The target is a protein from Alphaproteobacteria annotated as GrpE, an HSP-70 cofactor. The site is a mostly helical surface, where leucine, methionine and phenylalanine side chains lie among acidic residues.

Target sequence: MIFVAGTMTMNPEIIDDFKAEVAAMVDKVRAEDGCLHYSLLVEDADKGLVNVLEKWRDDDALLVHFGQPWIMAFFEKFFPHMQDTTVKVFDISGERPLPGSE

The binder is a nanobody, which starts as: DVQLVESGGGLVQAGGSLRLSCAASGFTLNDFLMYWGRQAPGKGREWVSGIMPNSDRTAYAKSVKGRFTISRDNAKNTLYLQMNNLKPEDTALYYCARMSFGPGPGIYWGQGTQVTVSS

Folding the sequences together gives this model.
Amino acid sequence: MIFVAGTMTMNPEIIDDFKAEVAAMVDKVRAEDGCLHYSLLVEDADKGLVNVLEKWRDDDALLVHFGQPWIMAFFEKFFPHMQDTTVKVFDISGERPLPGSE
Amino acid sequence: DVQLVESGGGLVQAGGSLRLSCAASGFTLNDFLMYWGRQAPGKGREWVSGIMPNSDRTAYAKSVKGRFTISRDNAKNTLYLQMNNLKPEDTALYYCARMSFGPGPGIYWGQGTQVTVSS
């Protein structure tokens, strides 16, 4: 199980278009085999700051996701506007409940 | 400059094999997410296979899984696609691509090499 997590910063001028494109595709991403969670959430539109949290079953699922034609088109549209990123892939050994929730 | 140059395409009979090469220059291939894609006449680009940076973790499109193998040779800075049991529907212009989320973000495409599979 893996997380894709961090932040990215992009040109604020494109942020509304970014939000609209994410909203249009998110259900399709979440229906992909091995997608366990998917969120690209704008934290601060004026700074172009986006929070990324994704959960995938494995690297196979993630690689297939990156290869989807509509995902590649999404990346081609928005990558020229990206300024900084801290997004990384994290290998996760397991899950446990928050203390007292179970 | 980032350059990707594909080679190894050609005419092959159905059931045959080809090995495609993608020579990379201007960057270290092993540091990036690398893909093979293809485009048949009159169709959109189709993803074929990918390989993770700094690992042997790979994935394949359903239509080629079990027949095609992606690999890289770090000493030669070259990506490969071994294609076995080729079918007429595999006929396409084959591209390699580099995806970067870090320095120089974006997708960089090669010019492609033609594969033609005769019946």

Numbering runs sequentially along each chain, not by an antibody scheme. All structures and binding effects here are computed, not measured.

At the start, the binder's CDR1 residues L33 and Y35 meet target F66, while CDR2 covers target D59, D60, L62 and L63. CDR3 reaches target F66, M72, F75, E76 and F79, and the binder's framework contributes W47 and W109. Each mutant is built from, and compared with, the best design so far, called the baseline.

The first mutant has M to Q at position 52 in CDR2, where methionine rests against target D59, L62 and L63. It ranks about level with the baseline. Glutamine keeps the L63 contact and hydrogen bonds to the D59 backbone, but binder W47 loses target L63 and binder A59 loses target D60. The new bond may simply offset the lost packing.

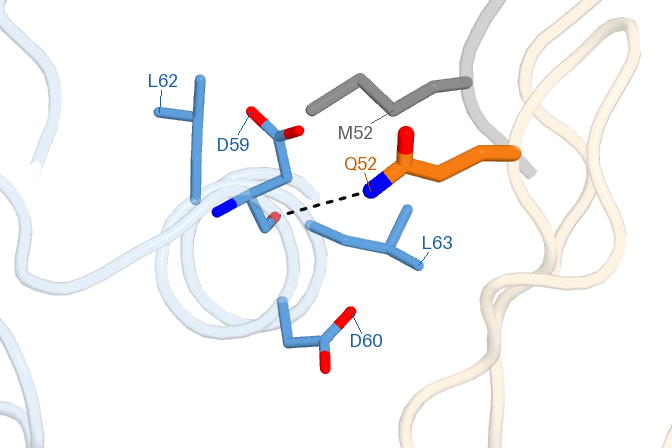
M to Q at position 52, with the old side chain in gray, the new one in orange, and target D59, D60, L62 and L63 in blue. In every panel, a dashed line is a polar contact in that particular model; the text follows the consensus of the predictions, so the two can differ.

Next is Y to V at position 35 in CDR1. The tyrosine lies against target F66 and M72 and hydrogen bonds to the F66 backbone. Predicted binding is essentially unchanged. Valine makes no lasting target contact, and binder M52 loses target L62. The contacts do not explain why these losses cost so little.

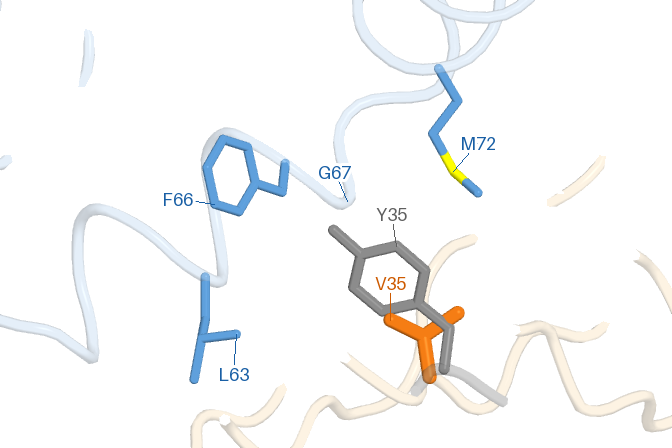
Y to V at position 35, with target L63, F66, G67 and M72.

Y to T at position 35 replaces the same ring on target F66 and M72 with a small polar group. This mutant also ranks alongside the baseline. Like valine, threonine has no steady partner, so the starting interface seems to tolerate a small, uncharged residue here.

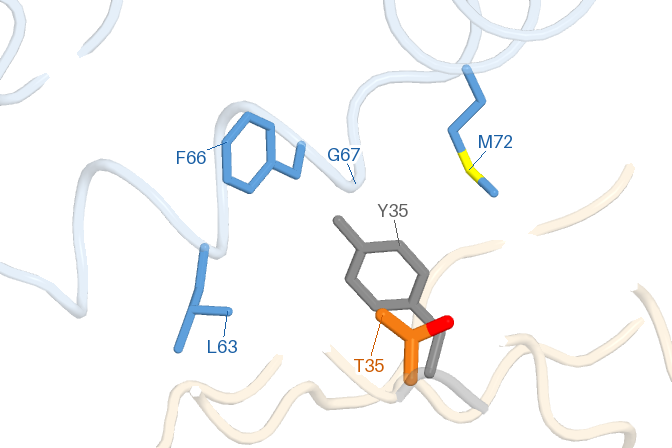
Y to T at position 35, with target L63, F66, G67 and M72.

G to E at position 50 alters a CDR2 glycine that only grazes target L63. The mutant is expected to be a weaker binder. It has no reliable modelled pose, but a plausible reason is that glutamate forces bulk and charge against a nonpolar surface.

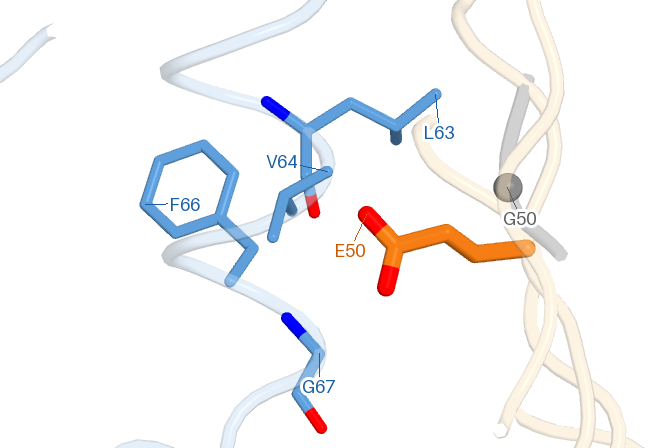
G to E at position 50, with target L63, V64, F66 and G67.

T to V at position 58 removes a hydroxyl from a CDR2 residue in marginal contact with target D60 and L63. The ranking holds steady. Valine is equally peripheral, which may be why it matters little, although binder W47 loses target L63.

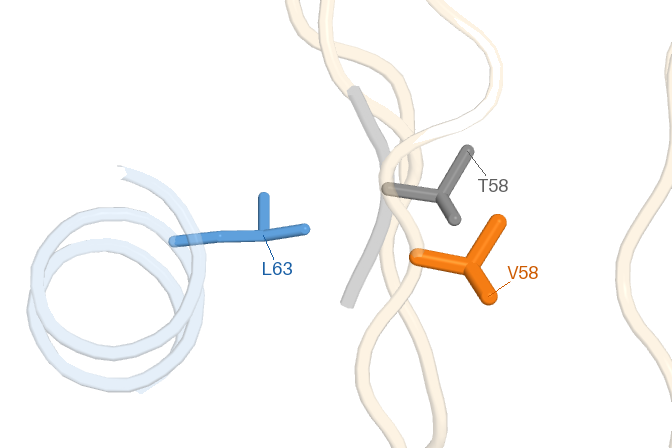
T to V at position 58, beside target L63.

The next mutant combines M to Y at position 52 with G to L at position 106. The methionine contacts target D59, L62 and L63, while the CDR3 glycine just brushes target F79. Together they leave predicted binding about the same. Tyrosine hydrogen bonds to the backbones of target D59 and L63, and leucine covers target F75, E76 and F79. Among other shifts, binder M99 loses target F75 and binder W47 loses target L63, so the gains may be traded against existing packing.

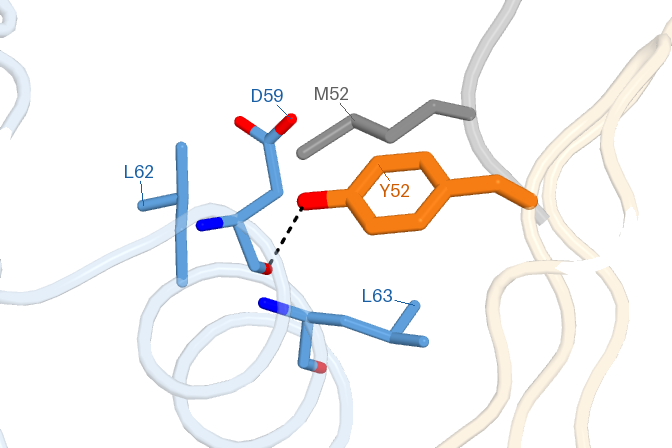
M to Y at position 52, with target D59, L62 and L63.

In CDR3, F to K at position 101 comes with I to Q at position 107. The phenylalanine sits among target F66, F75 and F79, and the isoleucine against target M72 and E76. This mutant ranks far worse and cannot be placed confidently on the target. Polar side chains probably suit this greasy patch poorly, though the blame cannot be divided between them.

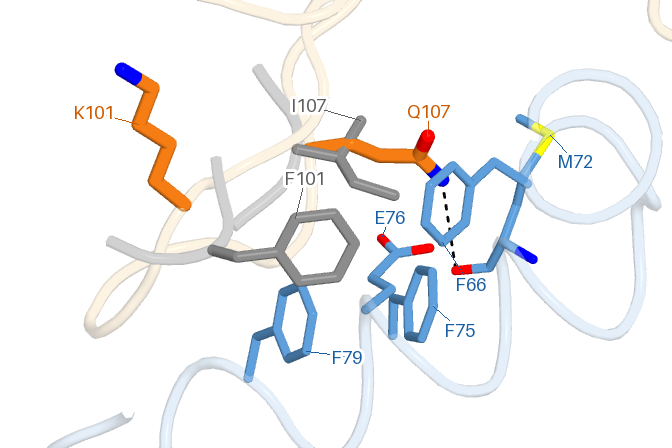
F to K at position 101 and I to Q at position 107, with target F66, M72, F75, E76 and F79.

R to L at position 57 replaces a CDR2 arginine that forms a salt bridge with target D59. The mutant is expected to bind about as well as the baseline. Leucine lies against target D59 and D60 with no charge pairing. Water competes for exposed charges, so the bridge may be worth little.

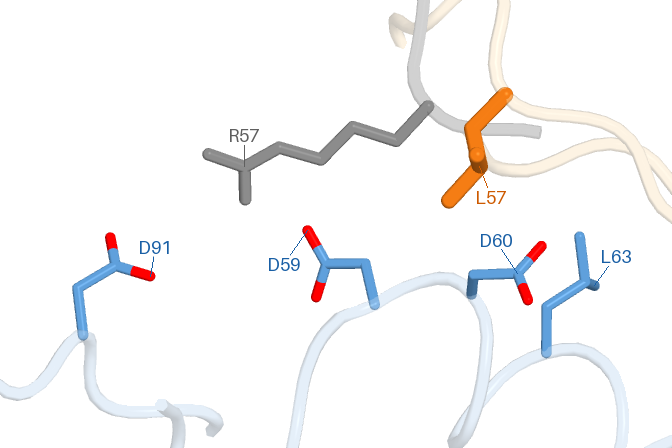
R to L at position 57, with target D59, D60, L63 and D91.

Y to K at position 35 is paired with S to G at position 100. The tyrosine engages target F66 and M72, whereas the CDR3 serine scarcely reaches target F79. The result is expected to be a much weaker binder, and no dependable pose emerges. Since valine and threonine are tolerated at 35, losing the ring is an unlikely explanation. Burying lysine's charge could be responsible, as could a loop loosened by glycine.

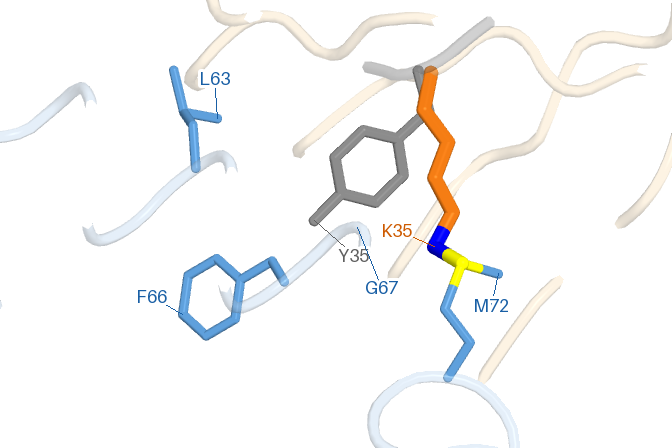
Y to K at position 35, with target L63, F66, G67 and M72.

With the starting design as the baseline, M to A at position 52 shortens the side chain lying on target D59, L62 and L63. The mutant ranks better and becomes the baseline. Alanine only skims L63, but binder Y35 now hydrogen bonds to that residue's backbone and rests against target L63 and G67. Binder L33 and W47 lose target L63. Glutamine and tyrosine at 52 bring no such improvement, which suggests that removing bulk lets the neighboring residues settle differently.

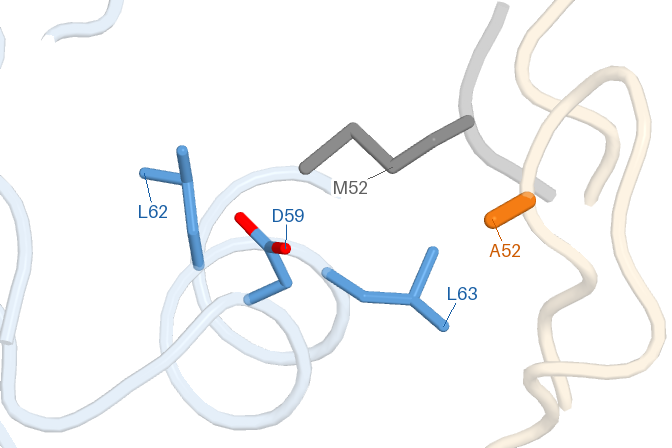
M to A at position 52, with target D59, L62 and L63.

M to I at position 99 changes a CDR3 methionine that now touches target F66, M72 and F75. This is expected to be a stronger binder, and the substitution is carried forward. Isoleucine keeps F66 and M72, while binder I107 gains target F75 and E76 and binder W109 adds packing against E76. A less flexible hydrophobic side chain of similar size may help seat the loop.

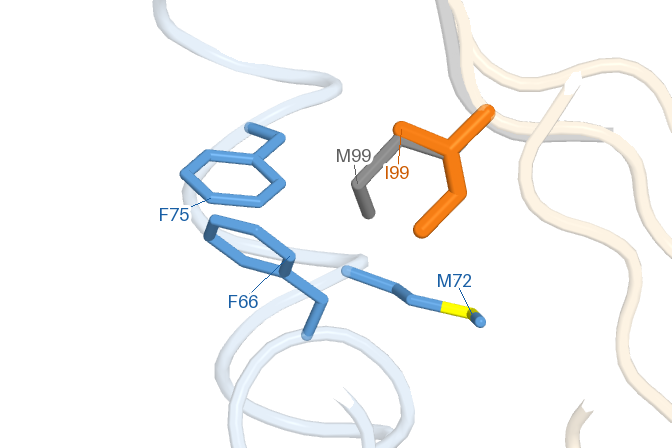
M to I at position 99, with target F66, M72 and F75.

T to V at position 58 returns alongside I to V at position 107. The threonine hardly meets target L63, and the isoleucine lies on target F75 and E76. The pair ranks better, and both join the baseline. Binder V58 stays peripheral, while V107 contacts target M72 and E76. Binder I99 trades target F66 for F75, and binder P103 gains target M82. A subtle repacking of CDR3 is a likely reason, but neither substitution is tested alone on this background.

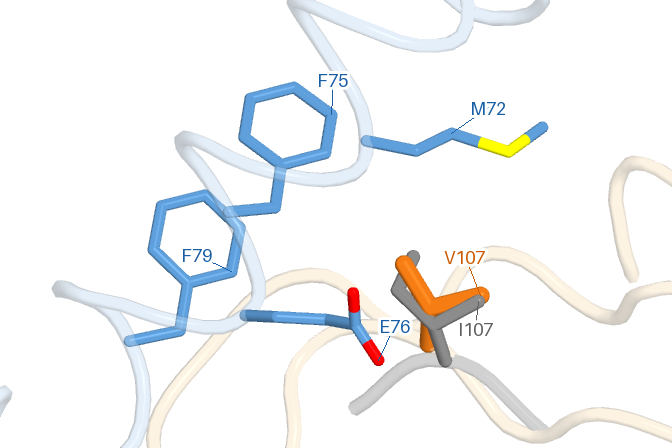
I to V at position 107, with target M72, F75, E76 and F79.

G to A at position 106 adds a methyl group where CDR3 lightly touches target F75 and F79. The ranking hardly moves, so glycine stays. Alanine meets both rings, but binder I99 loses target F75 and binder F101 loses target F79. As with leucine here, neighbors may be competing for the same surface.

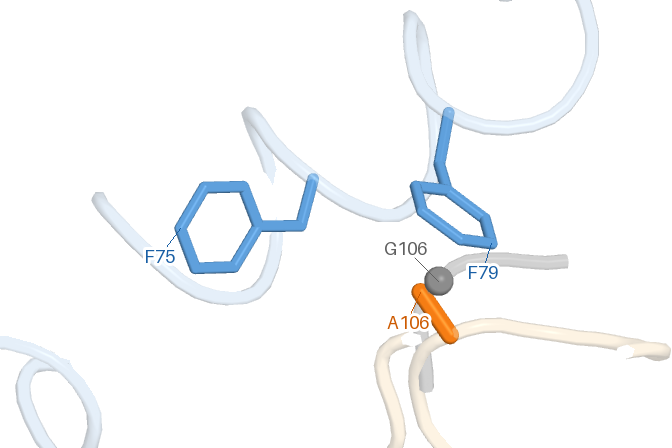
G to A at position 106, with target F75 and F79.

Another mutant joins I to F at position 99 with P to R at position 103. The isoleucine contacts target M72 and F75, and the CDR3 proline contacts target M82 and Q83. It ranks worse. Phenylalanine spreads across target F66, M72, F75 and F79, but arginine finds no stable partner, and binder W109 loses its packing against target E76. Losing proline's contacts or its rigidity could be the cost, though this pair alone cannot show that.

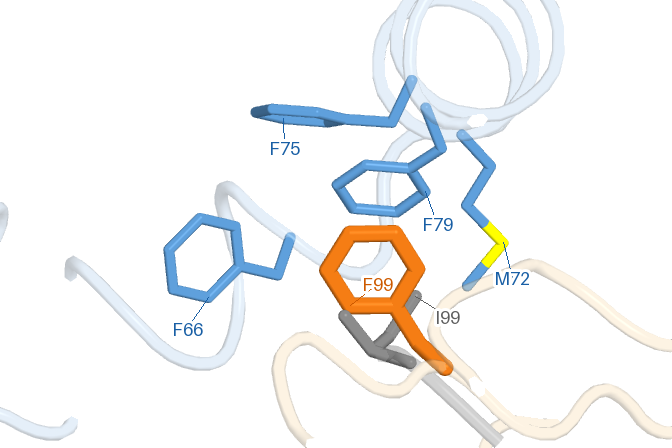
I to F at position 99 in the double mutant, with target F66, M72, F75 and F79.

G to S at position 102 changes a CDR3 glycine in faint contact with target F79, M82 and T85. The mutant ranks on a par with the baseline. Serine holds no lasting contact, and small gains and losses elsewhere may cancel: binder I99 and P105 reach target F79, while binder P103 leaves target M82.

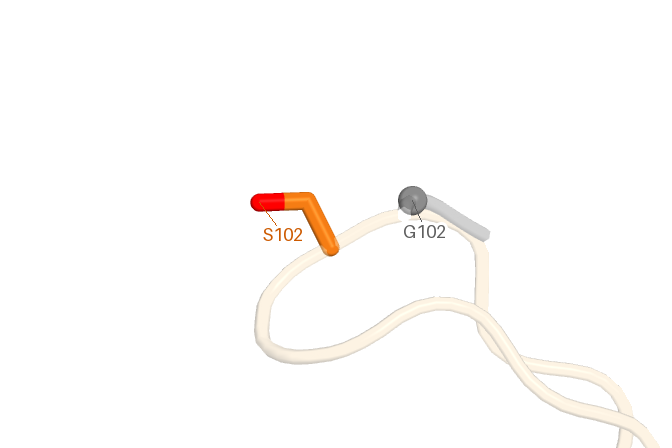
G to S at position 102, with the old binder overlaid on the new pose and no target residue near enough to draw.

I to F at position 99 is then made alone, again replacing the isoleucine on target M72 and F75. Predicted binding is comparable to the baseline, which keeps isoleucine. The ring contacts target F66, F75 and F79, and binder G104 gains a backbone hydrogen bond with target F79. Because phenylalanine is tolerated, its poorer showing alongside arginine probably stems from the substitution at 103, alone or in combination.

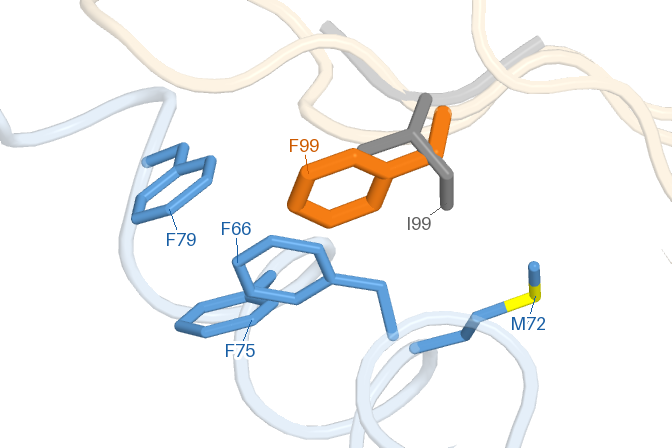
I to F at position 99 alone, with target F66, M72, F75 and F79.

G to E at position 104 puts a charge where a CDR3 glycine grazes target F79 and P80. The ranking is much the same. Glutamate has no consistent target partner. It probably faces water, which would explain why it is tolerated here but not at position 50.

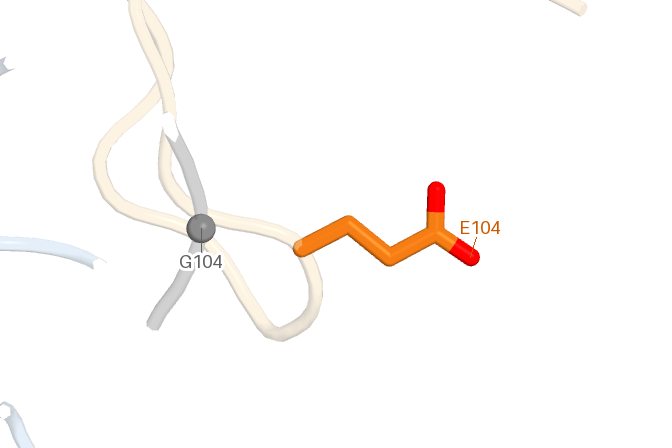
G to E at position 104, with the old binder overlaid on the new pose and no target residue close enough to show.

P to A at position 105 replaces a CDR3 proline that skims target F75, E76 and P80. The mutant is expected to bind much like the baseline, so proline stays. Alanine rests on target F79 and binder V107 gains target F75, but binder P103 loses target M82 and binder W109 its packing against target E76. The loop seems to exchange contacts with little net effect.

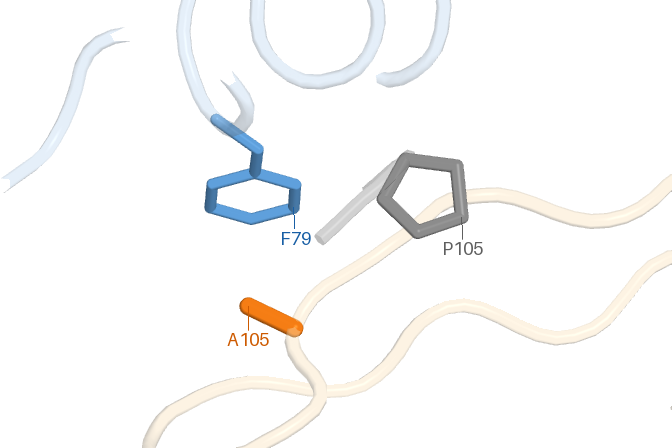
P to A at position 105, with the old binder overlaid on the new pose, beside target F79.

The best design overall carries M to A at position 52, T to V at position 58, M to I at position 99 and I to V at position 107. It ranks far better than the start, and its interface is predicted with confidence.

Final sequence: DVQLVESGGGLVQAGGSLRLSCAASGFTLNDFLMYWGRQAPGKGREWVSGIAPNSDRVAYAKSVKGRFTISRDNAKNTLYLQMNNLKPEDTALYYCARISFGPGPGVYWGQGTQVTVSS

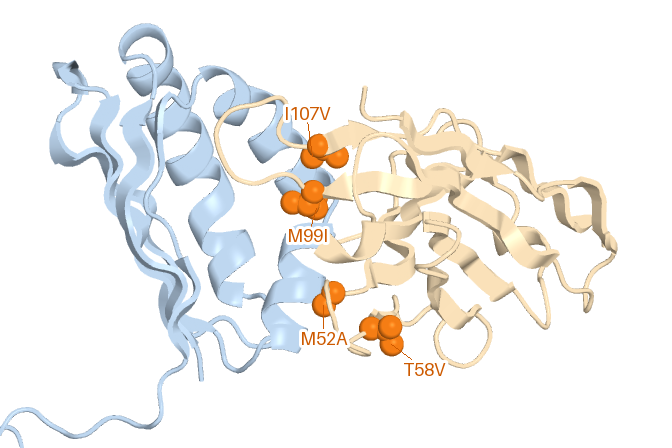
The final complex, with the target in pale blue, the binder in pale orange, and side chains that differ from the start as orange spheres.

The predictions favor a binder that covers target F66, M72, F75 and F79 with nonpolar CDR3 side chains: an aromatic ring at 101, and compact, branched residues at 99 and 107. Binder P103 extends this surface to target M82 and Q83, and binder W109 hydrogen bonds to target E76. Near target L63, they favor a small residue at 52, which appears to let binder Y35 settle against the helix. Binder R57 pairs with target D59 and D60, though leucine serves about as well in the starting design. Positions 102, 104, 105 and 106 accept the substitutions tried without benefit, so extra contacts alone are a poor guide. The main thing to avoid is charge against the nonpolar surface, as with glutamate at 50. Lysine at 35 or 101, glycine at 100, arginine at 103 and glutamine at 107 are also suspect, although each appears only in a double mutant.